Interviewer: The target is the stress responsive A/B barrel domain from Paracoccus: MLRHIVMFNLKDGVARDDPRVDKAVRMIAALPDQIDSVVEAELGWDTSRKPHSLDYATLWKFHDAEGLARYSAHPAHLAVLEATRDIFDAKIADYLLTE

The starting nanobody is: QVQLVESGGGLVQAGGSLRLSCTASGYDFSKLTMAWYRQAPGKERELVAAIFTDGATNYADSVKGRFTISRDNTKNTVSLQMDSLKPEDTAVYYCNAVLVEDYDLDVDQFWGQGTQVTVSS

Computed backbone of the complex, before any changes:
Amino acid sequence: MLRHIVMFNLKDGVARDDPRVDKAVRMIAALPDQIDSVVEAELGWDTSRKPHSLDYATLWKFHDAEGLARYSAHPAHLAVLEATRDIFDAKIADYLLTE
Amino acid sequence: QVQLVESGGGLVQAGGSLRLSCTASGYDFSKLTMAWYRQAPGKERELVAAIFTDGATNYADSVKGRFTISRDNTKNTVSLQMDSLKPEDTAVYYCNAVLVEDYDLDVDQFWGQGTQVTVSS
């Protein structure tokens, strides 16, 4: 099993209540129903609001690297990349699940 | 750097068939996810069908059962067989290639110049 984590910060000048942010988050939340290689997904806004906190977190699970590659190239995911490019900065972690 | 050349468009009567073809060059074709998109006048471009590097396929609901996407890695081609064509299928059809370098945020997309499909009633 493969874990894929994407952590988002809003870009400078983008408010959390910006309609583009709401639309993008809804598009991300719809991906598990559209992309059959997604085994699990967990998504959420940060509640701690500390100086070092990120804004929005996404956790994904795939069977293997092939499933992640199909997710990454999927048209629904490409639409998400277009929707997020101007409103979010992202950082990524990928690792194998030991259990 | 990936170059895509479409062919096979044209005018066809409703209920008829067409086969679109797209030849890719400039990269290892077996590593490209291939797709067809279409755009009708005054509408947004929409996905028609995709075929992934592992052979899995994805179809828009409006074309399921009528259109078939396939790939031939020995000829570097992707094809779209379009059967039971309707006037609503009239659009410019674009070949698309996706190269994933960083599995989440950094993908490259390449587009052909498009081929017109016109379905007369």

Designer: All structures and binding effects here are computed, not measured.

Interviewer: Numbering sequentially along each chain, would I regret ordering the binder with Phe52→Trp, Asn58→Ser, Asp102→Gln and Leu105→Val?

Designer: Probably; predicted binding gets far worse. In the parent, the best design so far, CDR2's Phe52 lies against target Arg70, Ala73, His74 and Pro75, Asn58 hydrogen-bonds to that histidine, and CDR3's Leu105 meets target Ala90 and Ile92. The variant has no reliable pose, so no single substitution can be blamed.

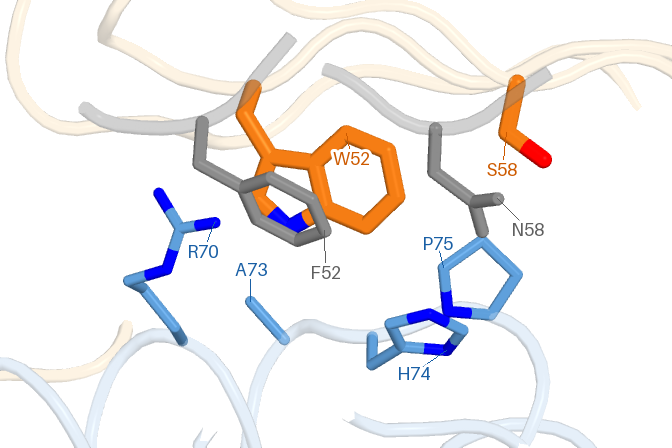
Phe52→Trp and Asn58→Ser beside target Arg70, Ala73, His74 and Pro75, with old side chains gray, new ones orange and target residues blue. In every panel, a dashed line is a polar contact in that particular model; the discussion ignores those that don't recur across predictions.

Interviewer: Do Thr33→Ser, Phe52→Leu, Val100→Ile and Val107→Phe sacrifice predicted binding strength?

Designer: Yes, heavily, and the modelled placement becomes uncertain. The parent's Thr33, in CDR1, joins Phe52 and Val100 around target Ala73, while Val107 meets target Leu78 and Leu81. Shrinking two side chains and enlarging two may spoil that fit.

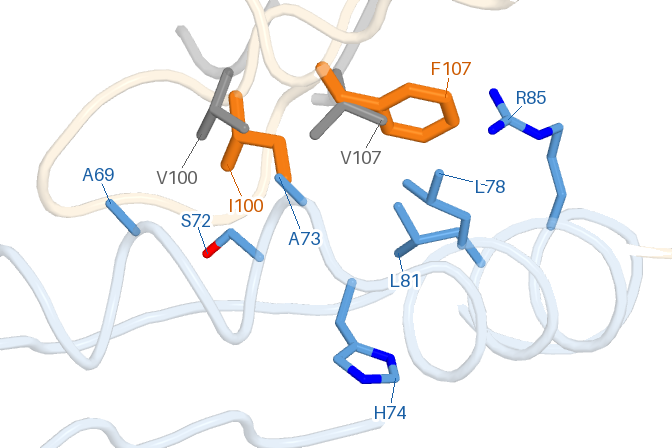
Val107→Phe and Val100→Ile, overlaid on the parent's pose, near target Ser72, Ala73, Leu78 and Leu81.

Interviewer: My colleague expects poorer binding from Phe52→Ile, Asn58→Ser, Val98→Phe and Tyr103→Val. Is that so?

Designer: Yes, far poorer in the prediction, with no trustworthy pose. The binder loses the rings at 52 and 103, the latter resting on target Leu68. Phenylalanine might also crowd the space Val98 fills beside target Ala73 and Leu78.

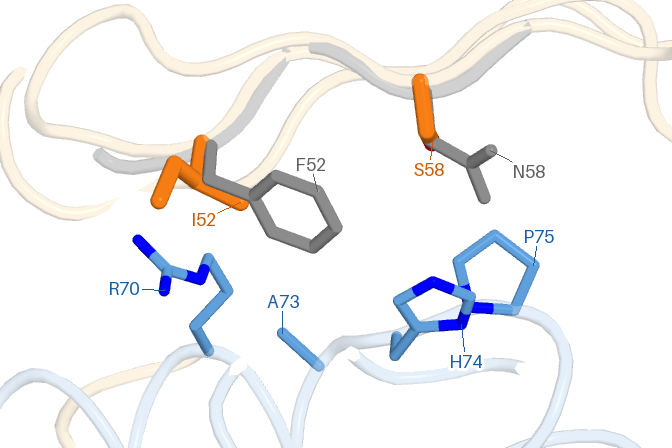
Phe52→Ile and Asn58→Ser, overlaid on the parent's pose, near target Arg70 and His74.

Interviewer: Would I regret Ala56→Glu with Val107→Arg?

Designer: Probably; computed binding falls sharply and the pose is unresolved. Glutamate could in principle pair with target Arg70, which binder Ala56 touches, but arginine brings a charge to where valine meets two target leucines, plausibly a costly exchange.

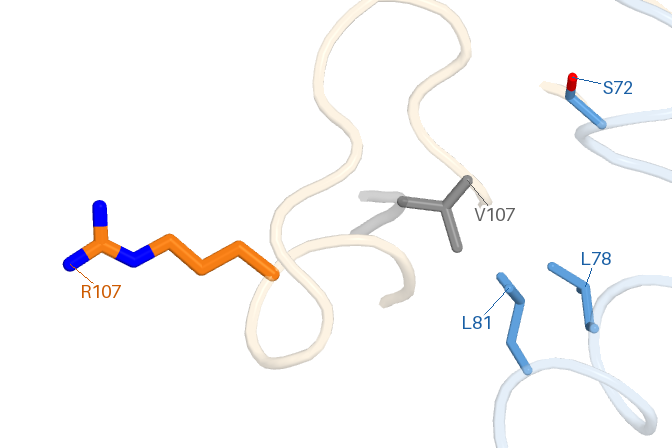
Val107→Arg, overlaid on the parent's pose, near target Leu78 and Leu81.

Interviewer: Do Phe52→Tyr, Val98→Thr, Tyr103→Trp and Asp104→Ser cost predicted strength?

Designer: Yes, a great deal is predicted to go. Threonine puts a hydroxyl into binder Val98's nonpolar contact, and tryptophan needs more room by target Leu68. Without a dependable pose, those remain guesses.

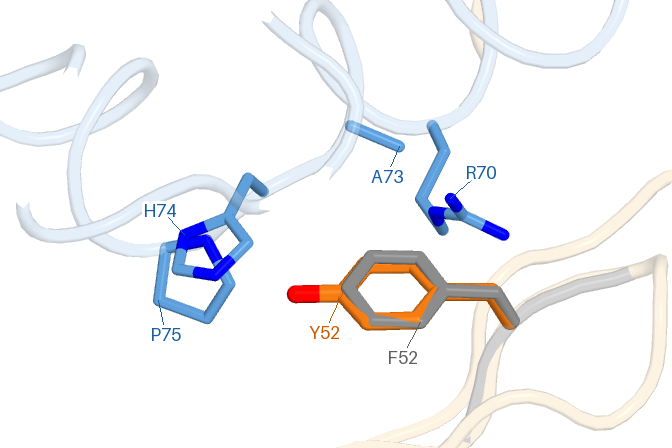
Phe52→Tyr, overlaid on the parent's pose, near target Arg70, Ala73 and Pro75.

Interviewer: Is my colleague right to expect weaker binding from Val100→Ile alone?

Designer: Yes, modelled binding is weaker. Both versions of this CDR3 residue contact target Ser72 and Ala73, and binder Gln109 even gains contact with target Leu78. The contacts don't explain the decline.

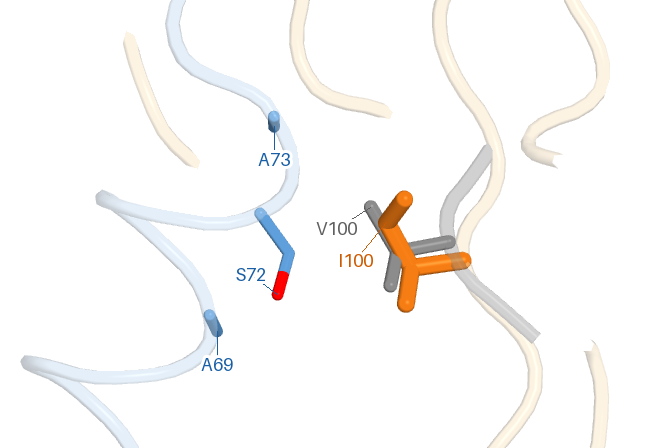
Val100→Ile beside target Ala69, Ser72 and Ala73.

Interviewer: Is Phe52→Val with Tyr103→Arg an order I'd regret?

Designer: Probably; predicted binding is much worse, with no credible placement. Valine is probably too short to cover the target's Arg70 to Pro75 stretch, and arginine may be a poor partner for target Leu68.

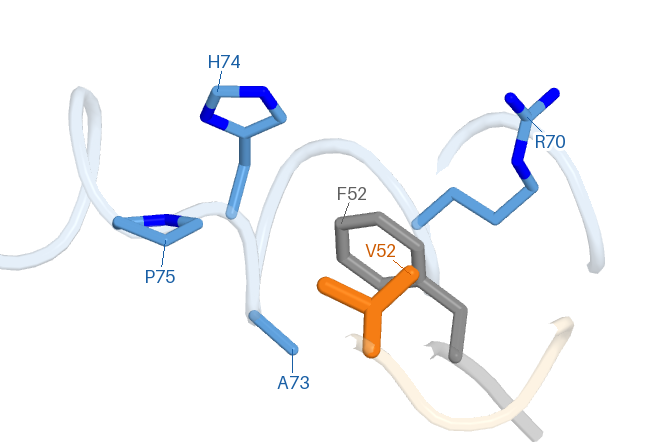
Phe52→Val beside target Arg70, Ala73, His74 and Pro75.

Interviewer: Do Ala50→Thr, Asn58→Arg, Tyr103→His and Val107→Thr sacrifice modelled strength?

Designer: Yes, computed strength drops steeply and no clear pose emerges. Binder positions 50, 103 and 107 become more polar where the parent touches target Pro75 and leucines, which could weaken hydrophobic packing. The starting design remains the parent.

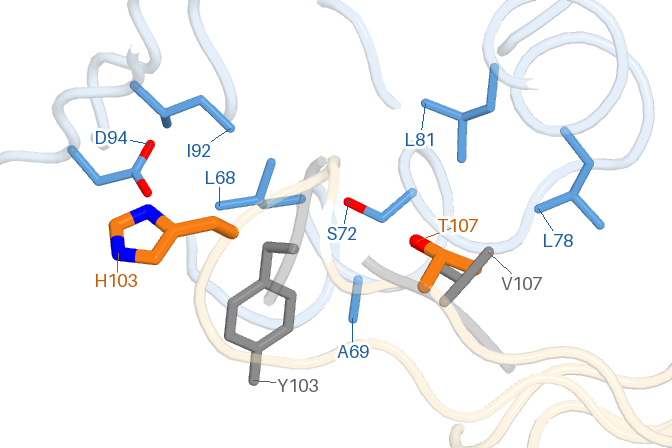
Val107→Thr and Tyr103→His beside target Leu68, Leu78 and Leu81.

Interviewer: My colleague predicts that Ala50→Leu binds more poorly. Your opinion?

Designer: No, it is predicted to bind more strongly, and becomes the parent. This CDR2 position still touches target Pro75, and leucine presumably covers the nonpolar ring more fully. Elsewhere, binder Gln109 picks up target Leu78, while binder Ala56 loosens from target Arg70.

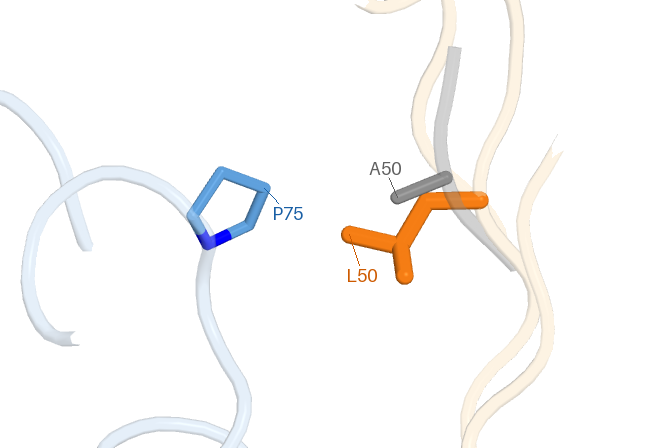
Ala50→Leu beside target Pro75.

Interviewer: Would I regret adding Tyr103→Pro and Leu105→Ile?

Designer: Not really; expected binding is about the same, so the parent stays. Binder position 103 trades target Leu68 for Ser72, and position 105 keeps target Ile92 but loses Ala90. The loop apparently can manage without its aromatic ring.

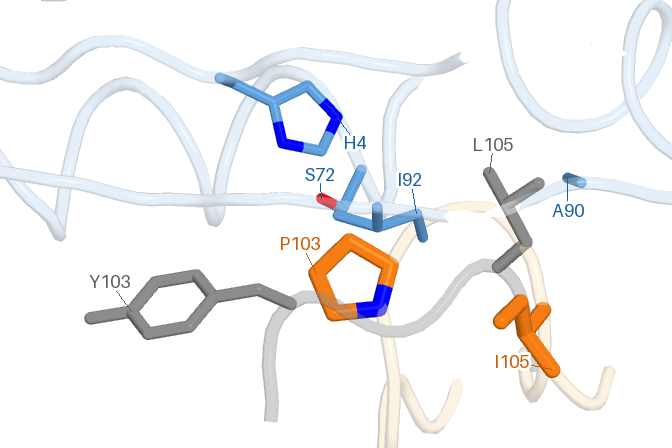
Tyr103→Pro and Leu105→Ile, with the parent overlaid on the new pose, near target Ser72, Ala90 and Ile92.

Interviewer: Do Phe52→Tyr, Ala56→Ile, Asn58→Asp and Asp104→Gly give up predicted strength?

Designer: No, predicted strength improves, and all four carry forward. Ile56 rests on target Arg70, which alanine only grazes, perhaps using arginine's nonpolar stem. Tyr52 keeps target Arg70 and Ala73 but loses His74, which binder position 58 still just brushes. Gly104 shifts from a faint contact with target Ile92 to faint ones with Ser72, His77 and Leu81. Tyr52 also appears in step five, so that loss probably reflects its companions or its background.

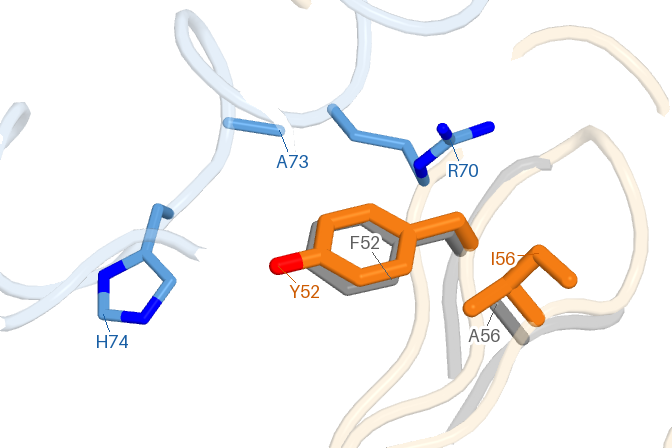
Phe52→Tyr and Ala56→Ile beside target Arg70, Ala73 and His74.

Interviewer: Does Val100→Ile with Tyr103→Pro bind more poorly, as my colleague expects?

Designer: No, modelled binding is stronger, making this the parent. Ile100 contacts target Ala69 and Ser72 instead of Ser72 and Ala73. Pro103 settles on target Leu68, replacing tyrosine's glancing contacts. Binder Gly104 gains backbone hydrogen bonds to target Ser72 and His77, though binder Asp54 loses its packing against target Arg70.

Neither substitution helps in its earlier setting. My inference is that rigid proline beside the newly flexible glycine lets CDR3 bring its backbone to the target, but this step doesn't separate the two substitutions.

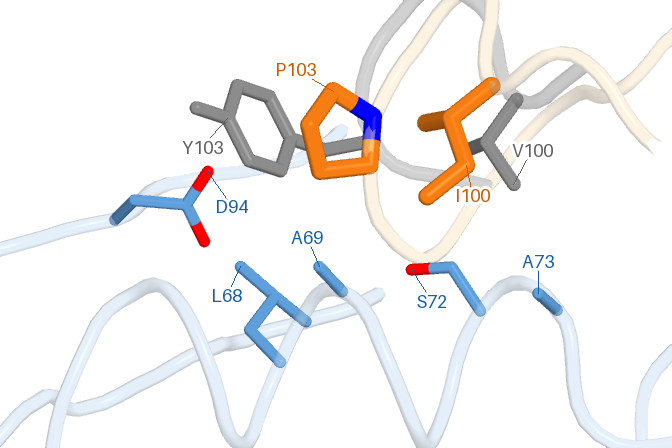
Tyr103→Pro and Val100→Ile beside target Leu68, Ala69 and Ser72.

Interviewer: Would I regret ordering Ile100→Tyr with Gly104→Asn?

Designer: Probably; computed binding gets far worse. Tyr100 keeps target Ala69 and Ser72, but Asn104 loses the backbone hydrogen bonds and Pro103 leaves target Leu68. Asparagine may disfavor glycine's backbone shape, or the bulky tyrosine may displace the loop.

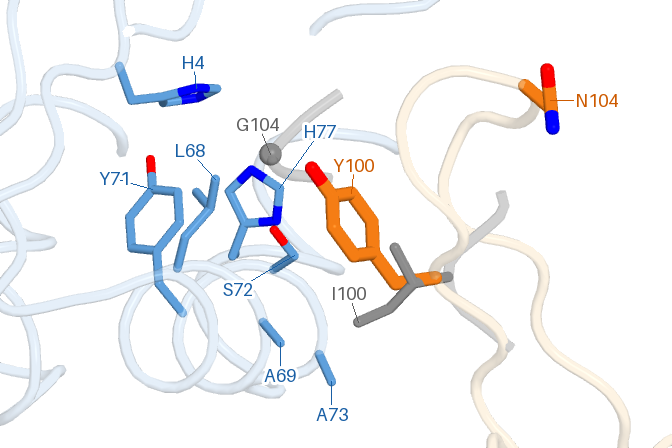
Ile100→Tyr and Gly104→Asn beside target Leu68, Ala69, Ser72 and His77.

Interviewer: Do Asp58→Leu, Glu101→Leu, Asp102→Arg and Leu105→Ile sacrifice computed strength?

Designer: No, it is predicted to improve, and this becomes the parent. Ile105 keeps target Ile92 and adds His4, both on strands, while binder Tyr52 gains a hydrogen bond to target Arg70's backbone. Leu58 only skims target His74, and binder positions 101 and 102 make no lasting contact. Better packing or the removal of three negative charges could contribute; neither is isolated.

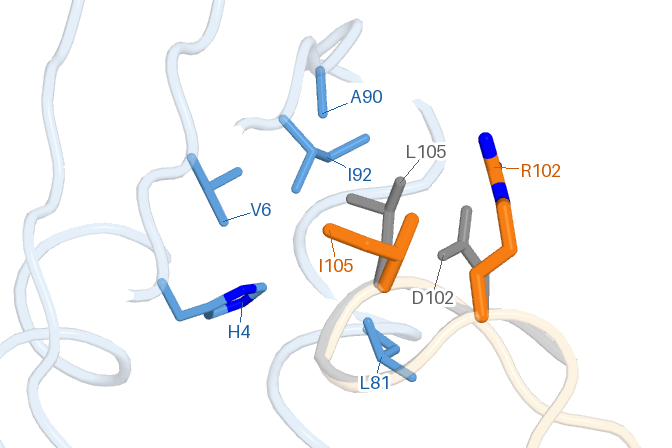
Leu105→Ile and Asp102→Arg with target His4, Val6 and Ile92.

Interviewer: My colleague expects weaker binding with Tyr52→His, Asp54→Gly, Leu58→Arg and Pro103→Ile. Do you agree?

Designer: Yes, it is predicted to be far weaker. His52 loses the hydrogen bond and the contact with target Ala73, and Gly54 gives up the salt bridge to target Arg70. Arg58 now leans on target His74 and Ile103 adds target Ala69, but these gains apparently cannot compensate.

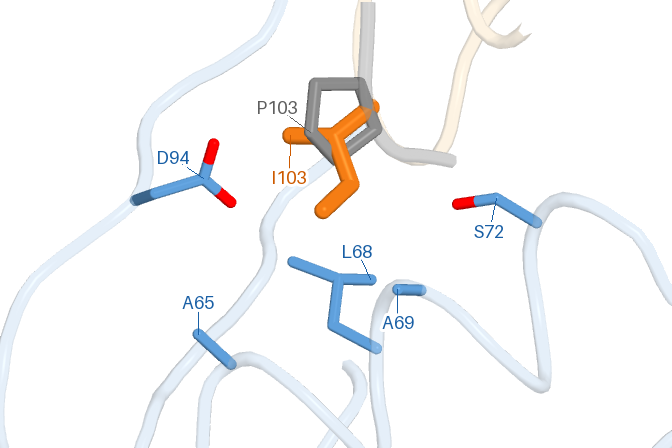
Pro103→Ile beside target Leu68, Ala69 and Ser72.

Interviewer: Is Ile100→Ser something I'd regret?

Designer: Probably; modelled binding gets worse. Serine hydrogen-bonds to target Ser72 but gives up isoleucine's packing there and on Ala69, and binder Gly104 loses its bond to target His77. A compact nonpolar side chain may hold this loop in place better.

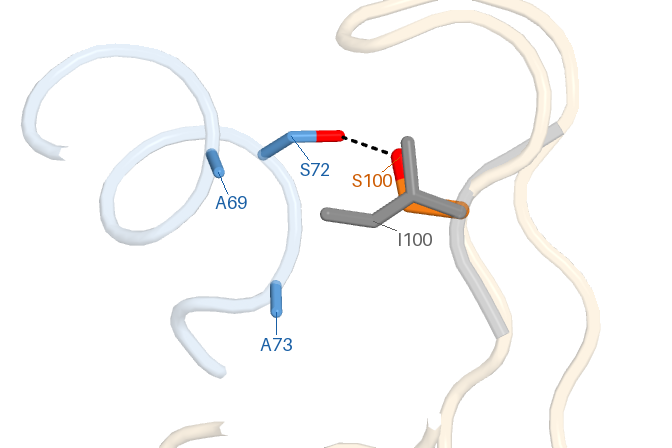
Ile100→Ser beside target Ala69, Ser72 and Ala73.

Interviewer: Do Tyr52→Asn and Asp54→Glu cost predicted strength?

Designer: Yes, the predicted loss is large, with no convincing pose. Asparagine removes the ring lying on target Arg70 and Ala73. Glutamate keeps the charge, but its extra length might misalign the salt bridge or bring it nearer target Glu66.

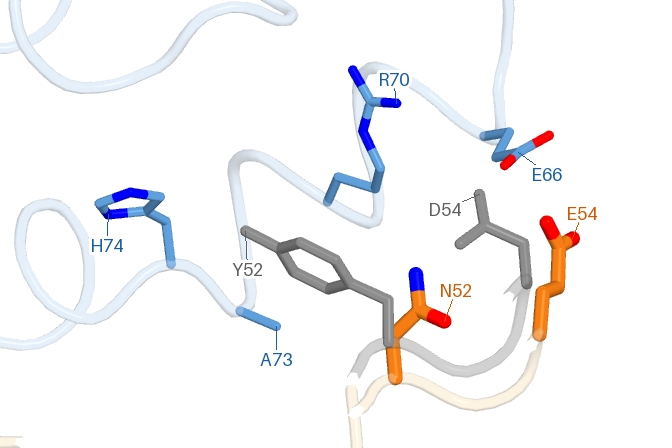
Tyr52→Asn and Asp54→Glu beside target Glu66, Arg70 and Ala73.

Interviewer: Which design comes out best?

Designer: The one from step fourteen, predicted to bind far better than the start, with a confidently modelled interface. It carries Ala50→Leu, Phe52→Tyr, Ala56→Ile, Asn58→Leu, Val100→Ile, Glu101→Leu, Asp102→Arg, Tyr103→Pro, Asp104→Gly and Leu105→Ile.

Its sequence is: QVQLVESGGGLVQAGGSLRLSCTASGYDFSKLTMAWYRQAPGKERELVALIYTDGITLYADSVKGRFTISRDNTKNTVSLQMDSLKPEDTAVYYCNAVLILRPGIDVDQFWGQGTQVTVSS

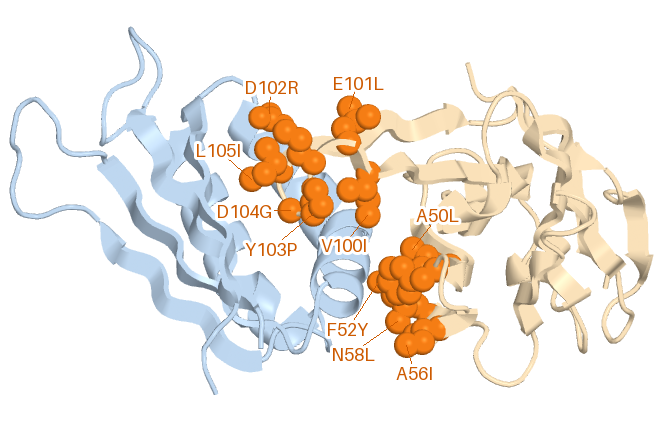
The final complex, target pale blue and binder pale orange, with side chains that differ from the start as orange spheres.

Interviewer: What does this target want from a binder?

Designer: The predictions favor mostly nonpolar coverage of its helical surface, with a few polar anchors. Binder Leu50, the only substitution shown to help alone, joins framework Leu47 on target Pro75. Around target Arg70, they favor the binder's aromatic Tyr52, aliphatic Ile56 and salt-bridging Asp54, despite the nearby negative charge of target Glu66.

In CDR3, they favor Ile100 together with Pro103 and Gly104, whose backbone bonds to target Ser72 and His77. Compact hydrophobic residues complete the surface: Val98 on target Ala73 and Leu78, Ile105 on target His4 and Ile92, and Val107 on target Leu78 and Leu81.

They disfavor serine at binder position 100, and variants that shrink 52, replace Asp54 or Gly104, or make 98 or 107 bulky or polar. Apart from the serine, those warnings come from combined substitutions, so each is tentative.